# Mutations in a nanobody against a putative phage-related protein

The target was a bacterial putative phage-related protein.

Target sequence: MKLITFHPKALAFIRDQSPTLKREIGEALRDLQKGISIGLPLSRPMPSVAAGAFELRVRSATTTARVFYFIKLADTILVFHGFQKKTQKTPAHKLALGQRRLQEMVDGIG

Starting nanobody, numbered sequentially: EVQLVESGGGLVQPGGSLRLSCAASGRIDGINFMGWYRQAPGKGRELVAGILVKGGVTGYADSVKGRFTISRDNAKNTLYLQMNSLRPEDTAVYYCAFFRVLRRSGKLPVKEYWGQGTLVTVSS

Predicted complex (target, then binder):
């Protein structure tokens, strides 16, 4: 079972989600910890952020929660970013924030 | 470069204890993850215990929770695994591993360093 840890902002985001979204995000992360493969459409690679970075896409009736995670550090899962796609912000802006938050976790844990 | 040397393995009876050590040499600043892995005959290598270095977050395989403790010496380049209440199914070669995230490419490639392993045999 893989070790999982959270950037503080990613954890705050997940904690703010509805009970249904929290449950589905949690189930997906637990599957990842067990080594269960998650692919499209639930998860997609994010190579522009980092090799080994991925995006979970968990839907509700009104929004889609996006949760970024990184799996290339040993048997760990670094959950480093989260946001809802109900704004019209550009993907480049969200990618840049994700890159920064992953770097913050890497700097903070190593 | 980082070089890892494990020690402390041996033959022990069920219920016994062993303490594994992993001495690291070389440039260890910037290591992000330190862990103990094991490989039993005919099985794949599995994580036993790990630590995320700067956050101090530890994790354990379910099969060893409550029996094994990972720790490190902050003043030394040494990682430890205290193994208590040993069982025959704990018999394996135990490996120390350090992982470093490299920042040269901006894509965060990961470098792995592995020891040569130390054998633990739990048998009456």
């Amino acid at each position: 079972m893989k070790l999982i840890t959270f950037h503080p902002k990613a954890l705050a985001f997940i904690r703010d989600q509805s009970p249904t979204l929290k449950r589905e995000i949690g189930e997906a992360l637990r599957d990842l910890q067990k080594g269960i493969s998650i692919g499209l459409p639930l998860s997609r690679p994010m190579p522009s952020v980092a090799a080994g970075a991925f995006e979970l896409r968990v839907r509700s009736a009104t929004t889609t929660a996006r949760v970024f995670y990184f799996i290339k550090l040993a048997d760990t899962i670094l959950v480093f970013h989260g946001f809802q796609k109900k704004t019209q912000k550009t993907p480049a802006h969200k990618l840049a924030l994700g890159q920064r938050r992953l770097q913050e976790m890497v700097d903070g844990i190593g | 470069e980082v070089q890892l040397v494990e020690s402390g393995g041996g033959l022990v009876q069920p219920g016994g204890s062993l303490r594994l050590s992993c001495a690291a040499s070389g440039r260890i600043d910037g290591i992000n993850f330190m862990g103990w892995y094991r490989q039993a005959p005919g099985k794949g290598r599995e994580l036993v215990a790990g630590i995320l270095v700067k956050g101090g977050v530890t994790g354990y395989a379910d099969s060893v929770k409550g029996r094994f403790t990972i720790s490190r010496d902050n003043a030394k380049n040494t990682l430890y695994l205290q193994m208590n209440s040993l069982r025959p199914e704990d018999t394996a070669v135990y490996y120390c591993a350090f992982f470093r995230v490299l920042r040269r490419s901006g894509k965060l490639p990961v470098k792995e360093y592995w020891g040569q392993g130390t054998l633990v045999t739990v048998s009456s």

All structures and binding effects were predictions from computer-built interfaces, not measurements.

## G to S at position 30, L to T at 52, F to V at 99

Status of these mutations: predicted affinity fell sharply from the starting design. Binder L52 (CDR2) had rested on target L3, T5 and T76, and F99 (CDR3) on target L73 and A74. Smaller side chains may have underfilled both sites, but no reliable pose emerged.

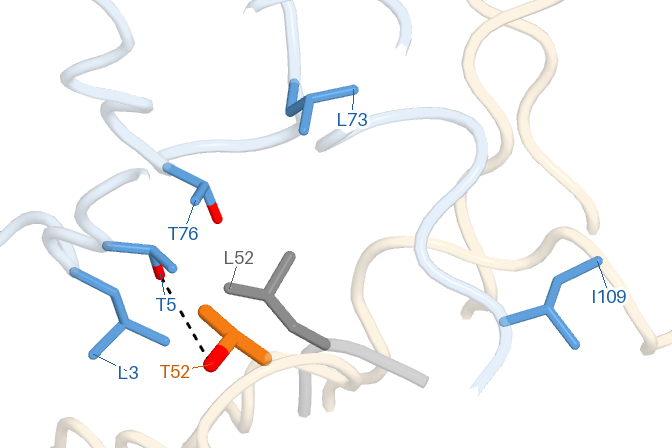
L to T at position 52 near target L3, T5 and T76, with old side chains gray, new ones orange and target residues blue. Each close-up shows one of several predicted models, with close polar atoms joined by dashes; some don't hold up in repeat predictions, and the text doesn't count them.

## N to D at position 32, L to Y at 52, F to P at 99

The short version: likely much worse binding, with an uncertain pose. Binder N32 (CDR1) had hydrogen-bonded to the target V106 backbone. Aspartate lacks its amide donor, and proline may have distorted CDR3.

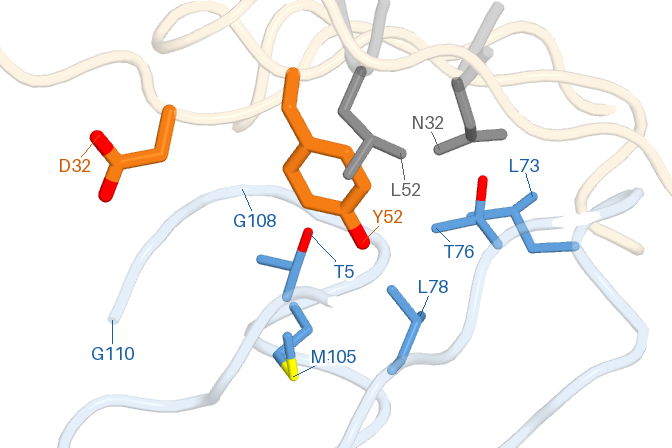
Mutations to Y52 and D32 near target T5, L73 and T76.

## N to F at position 32, T to Y at 58, R to S at 103

With these mutations installed, the binder was predicted to be far inferior. Its placement was unresolved, but the new side chains could supply neither N32's hydrogen bond nor R103's salt bridge to target D107.

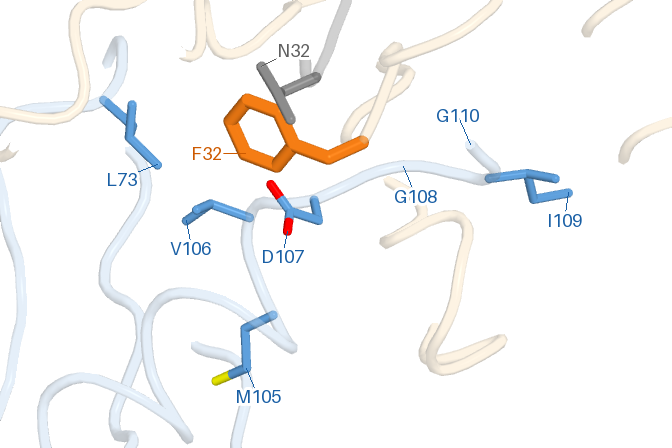
Mutation to F32 near target L73 and V106.

## N to H at position 32, G to N at 106, L to Y at 108

Predicted consequence: strengthened binding, making this variant the current lead. In CDR3, L108 had touched only target L102, whereas Y108 also reached A50, F70 and V106, its ring plausibly filling a hydrophobic patch. Binder G106 had grazed target V49; N106 packed on target A50 and hydrogen-bonded to the P47 and A51 backbones.

The backbones of binder K107 and Y108 bonded to target K72, and binder H32 lay against target L73 and V106. No single mutation could be credited.

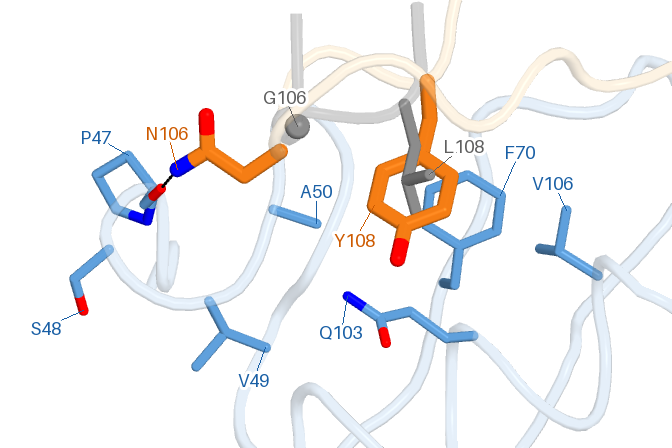
Mutations to Y108 and N106 near target P47, A50 and F70.

## L to D at position 52, G to Y at 59, Y to F at 108

Status of this variant: predicted affinity dropped far below the current lead, with no dependable pose. Phenylalanine kept the ring at 108, but D52 brought charge to a largely nonpolar contact and Y59 added bulk beside target L3.

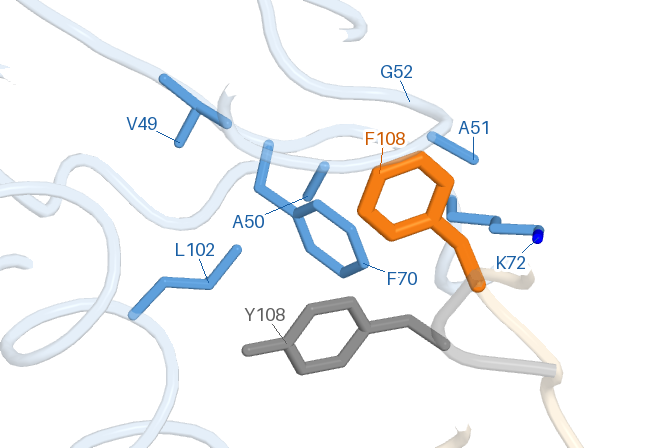
Mutation to F108, overlaid on the earlier pose, near target A50, F70 and L102.

## G to A at position 50, G to D at 59, P to A at 109

In short, binding was likely much worse, and the pose was uncertain. Both binder glycines had only brushed target L3, and P109 target K72. Such light contacts did not explain the loss; altered backbone preferences might.

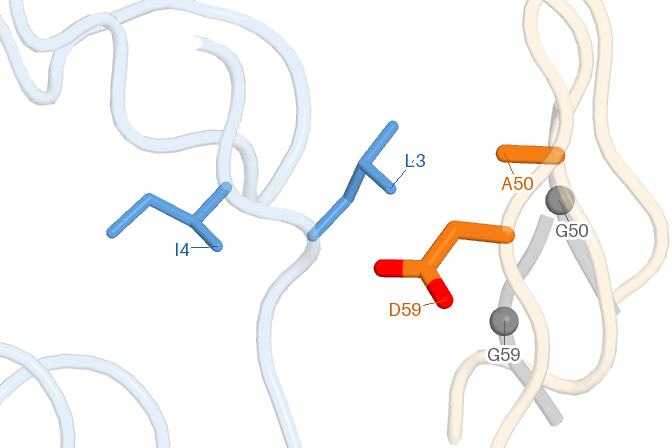
Mutations to D59 and A50 near target L3 and I4.

## R to H at position 103, N to M at 106, P to Y at 109

Carrying these mutations, the binder was expected to prove far inferior. Binder H103 still touched target Q103 but lost the salt bridge to target D107. M106 exchanged its bonds to target P47 and A51 for packing on Q99, and Y109 found no stable partner. The backbone bonds to target K72 also vanished, suggesting that CDR3 had loosened.

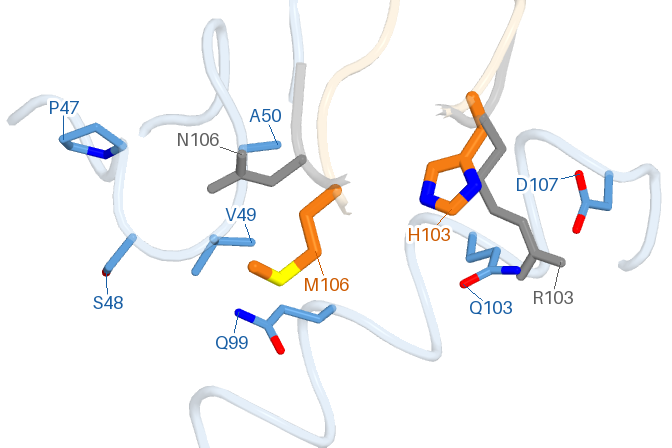
Mutations to M106 and H103 near target P47, Q99 and D107.

## G to D at position 50, L to H at 52, Y to M at 108

Computed consequence: greatly weakened binding, without a trustworthy pose. Binder D50 and H52 added polarity near target L3, while flexible M108 may have been a poor substitute for the ring against target F70.

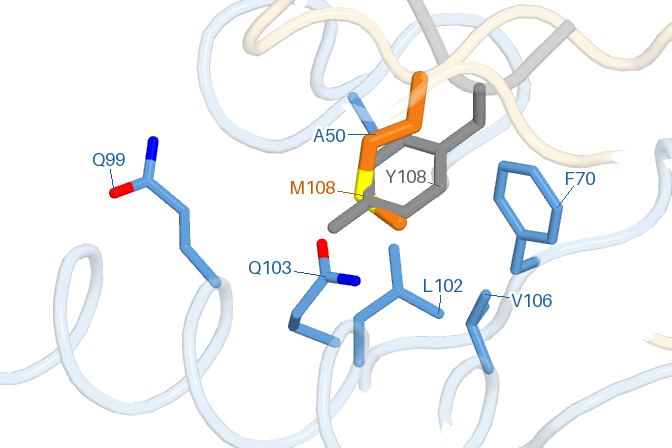
Mutation to M108 near target A50, F70 and L102.

## L to F at position 52, K to D at 107, Y to E at 108

Status of these mutations: modelled affinity diminished steeply. The complex could not be placed reliably. Two adjacent CDR3 acids, one replacing the ring on the target's hydrophobic patch, were a plausible liability.

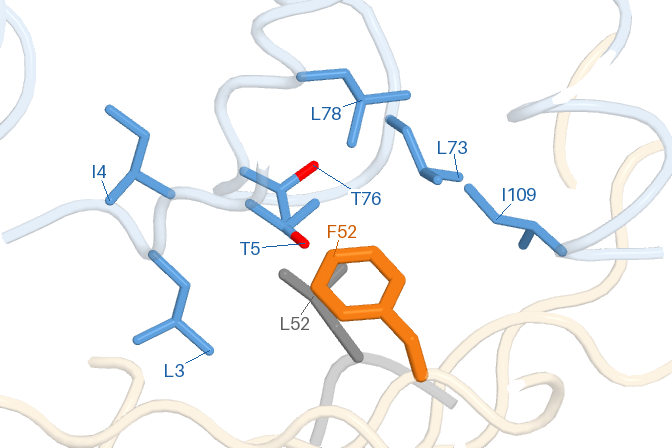
Mutation to F52 near target L3, T5 and T76.

## G to F at position 55, T to I at 58, F to H at 99

The short version: likely better binding, and this variant became the current lead. Binder G55 (CDR2) had lacked a stable contact, whereas F55 packed on target T5 and M105, probably burying more nonpolar surface. Binder V57 gained contact with target L3. I58 still only grazed target L3, and H99 retained contact with target A74. The individual contributions were not separated.

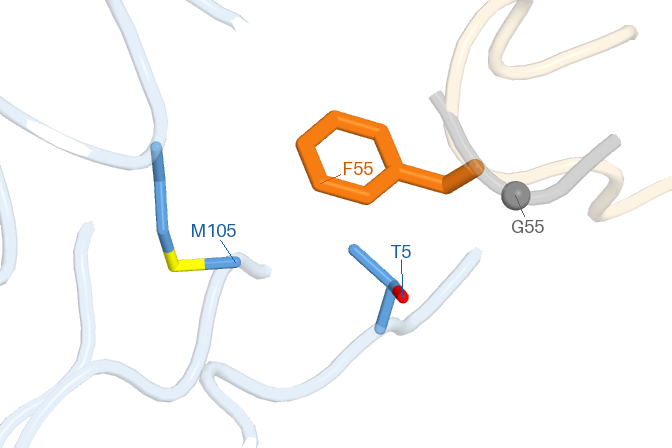
Mutation to F55 near target T5 and M105.

## F to N at position 55, V to M at 57, K to Y at 107

With these mutations installed, the binder was predicted to be markedly inferior. Binder N55 hydrogen-bonded to target T5 but gave up M105, and M57 moved from target L3 to I4 and T5. Y107 lost the backbone bond to target K72. One new polar contact apparently could not offset these losses.

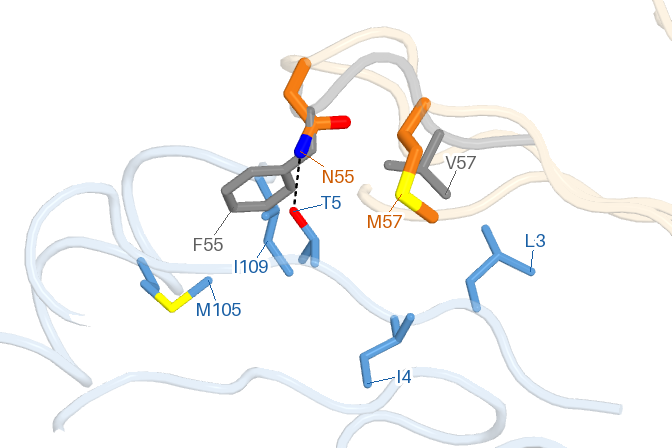
Mutations to M57 and N55 near target L3, T5 and M105.

## G to S at position 59, Y to W at 108, V to D at 110

Expected consequence: severely weakened binding, with no credible pose. Binder V110 had packed on target K72 and L73, a nonpolar role ill suited to aspartate. Tryptophan may also have fitted the Y108 site poorly.

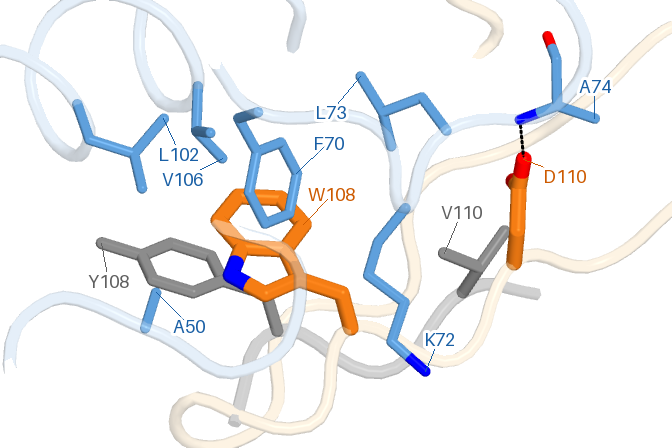
Mutations to W108 and D110 near target F70, K72 and L73.

## L to M at position 52, F to Y at 55, I to L at 58

Status of this variant: predicted affinity diminished versus the current lead. All three positions kept their partners, and Y55 added a hydrogen bond to the target M105 backbone. The contacts did not account for the decline.

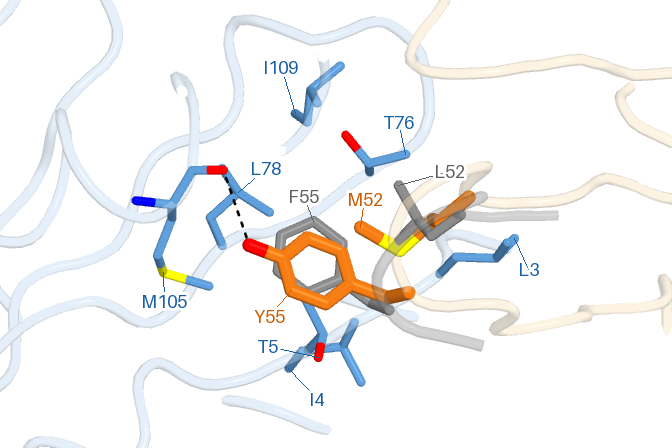
Mutations to M52 and Y55 near target L3, T5 and M105.

## G to V at position 50, H to L at 99, K to H at 107

In brief, binding was likely far worse. Binder L99 kept target A74, but H107 traded the bond to target K72 for packing on A51. The pose shifted, and despite new contacts elsewhere, binder L52 lost target L3, T5 and T76. V50 grazed those same residues and may have displaced it.

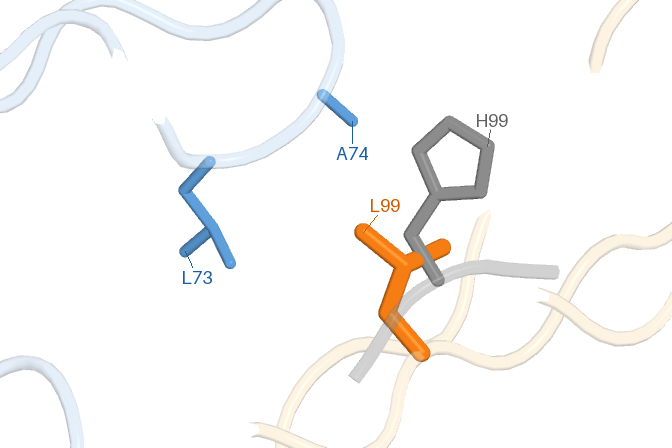
Mutation to L99 near target L73 and A74.

## G to S at position 50, L to F at 52, K to M at 107

With these changes, the binder was expected to prove much inferior. S50 still only brushed target L3. F52 reached target L73 and L78, but both it and binder V57 lost L3, while M107 lost the bond to target K72. CDR2 and CDR3 both appeared less well anchored.

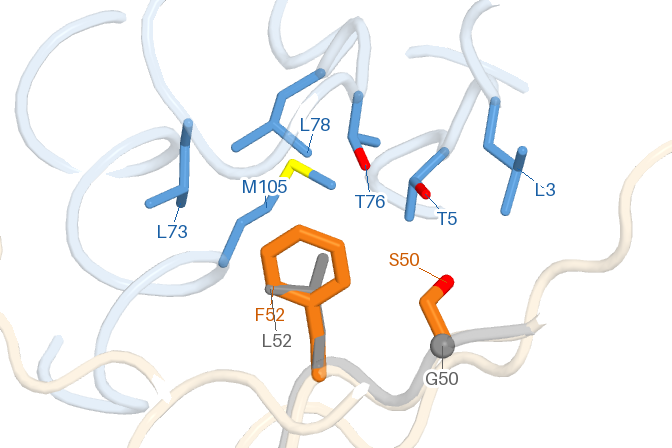
Mutations to F52 and S50 near target L3, L73 and L78, with the old binder overlaid on the new pose.

## I to V at position 51, F to M at 55, V to A at 110

Predicted consequence: greatly weakened binding and an unresolved pose. Binder I51 had scarcely met the target, but M55 removed the ring from target T5 and M105, and A110 offered less surface to target K72 and L73.

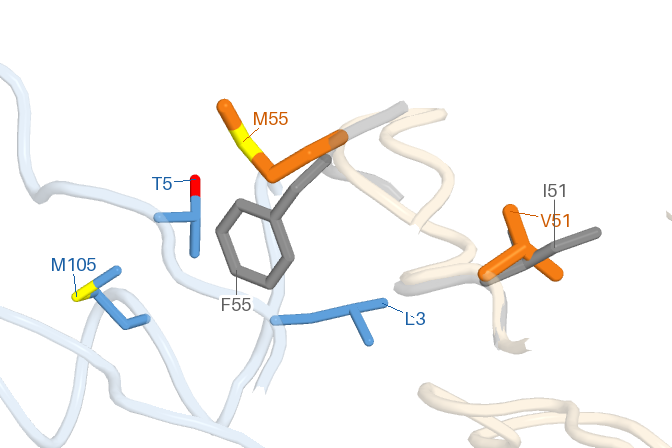
Mutations to M55 and V51, overlaid on the earlier pose, near target L3, T5 and M105.

## L to F at position 52, F to Y at 55, V to T at 57

Status of these mutations: predicted affinity was roughly retained, and the current lead stayed. In a shifted pose, binder F52 kept leucine's partners and added target I4. Y55 lay on target H7, P8 and M105, and T57 left target L3 to hydrogen-bond with T5. Binder G30 and I31 formed backbone bonds with target I109, perhaps offsetting the loss of R103's salt bridge.

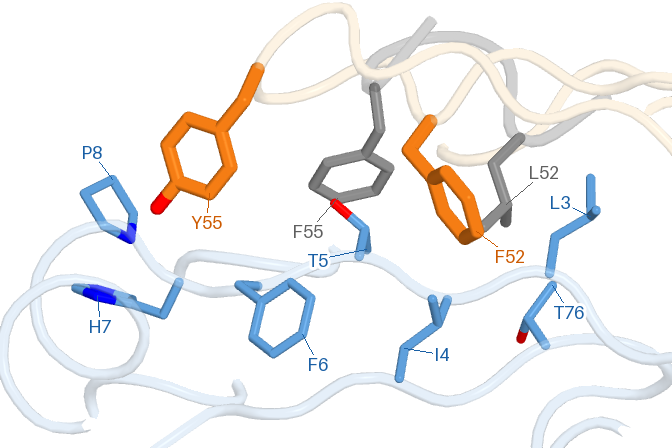
Mutations to F52 and Y55 near target T5, H7 and P8.

## F to A at position 33, K to L at 107, Y to D at 108

The short version: likely much worse binding. Binder F33 (CDR1) had covered target L3, L73 and T76, but neither A33 nor D108 held a stable contact. L107 packed on target F70 instead of bonding to K72, and binder R104 took over the salt bridge from R103. Removing two aromatic anchors probably outweighed the new contacts.

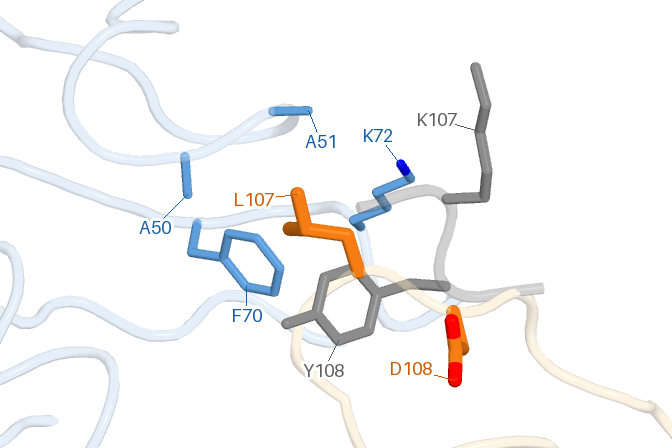
Mutations to D108 and L107 near target F70 and K72, with the old binder overlaid on the new pose.

## What the predictions favored

The best design carried H32, F55, I58, H99, N106 and Y108. It was predicted to bind far better than the start, with moderate confidence in its interface.

Final sequence: EVQLVESGGGLVQPGGSLRLSCAASGRIDGIHFMGWYRQAPGKGRELVAGILVKFGVIGYADSVKGRFTISRDNAKNTLYLQMNSLRPEDTAVYYCAFHRVLRRSNKYPVKEYWGQGTLVTVSS

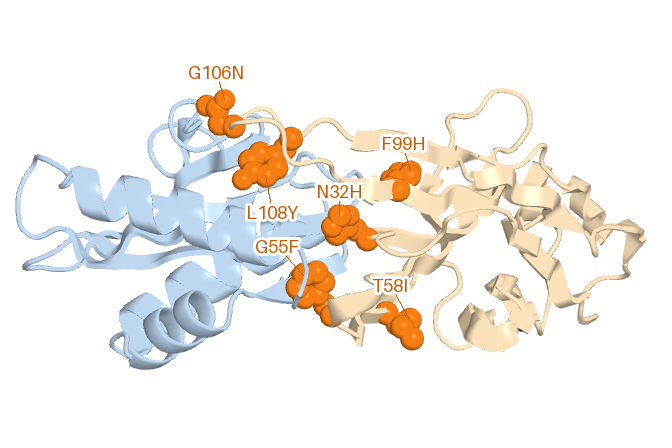
The final complex, with target pale blue, binder pale orange and mutated side chains as orange spheres.

Because mutations came in groups, the preferences at individual positions remained inferences. The predictions favored aromatic or aliphatic binder side chains on two surfaces: F33, L52, F55 and V57 across target L3, T5, T76 and M105, and Y108 on target A50, F70, L102 and V106. Small hydrophobic V101 and V110 covered target L73.

Polar contacts complemented this packing. Binder H32 and N106 bonded to the target backbone, the backbones of binder K107 and Y108 to target K72, and framework Y37 to target D75. Binder R103 paired with target D107, although one equivalent variant lacked that bridge.

The predictions disfavored charged or smaller residues at the hydrophobic anchors. Every variant that replaced binder G50, G59, K107, Y108 or V110 fared much worse, so the modelled interface favored keeping those glycines and the CDR3 segment from N106 to V110 intact.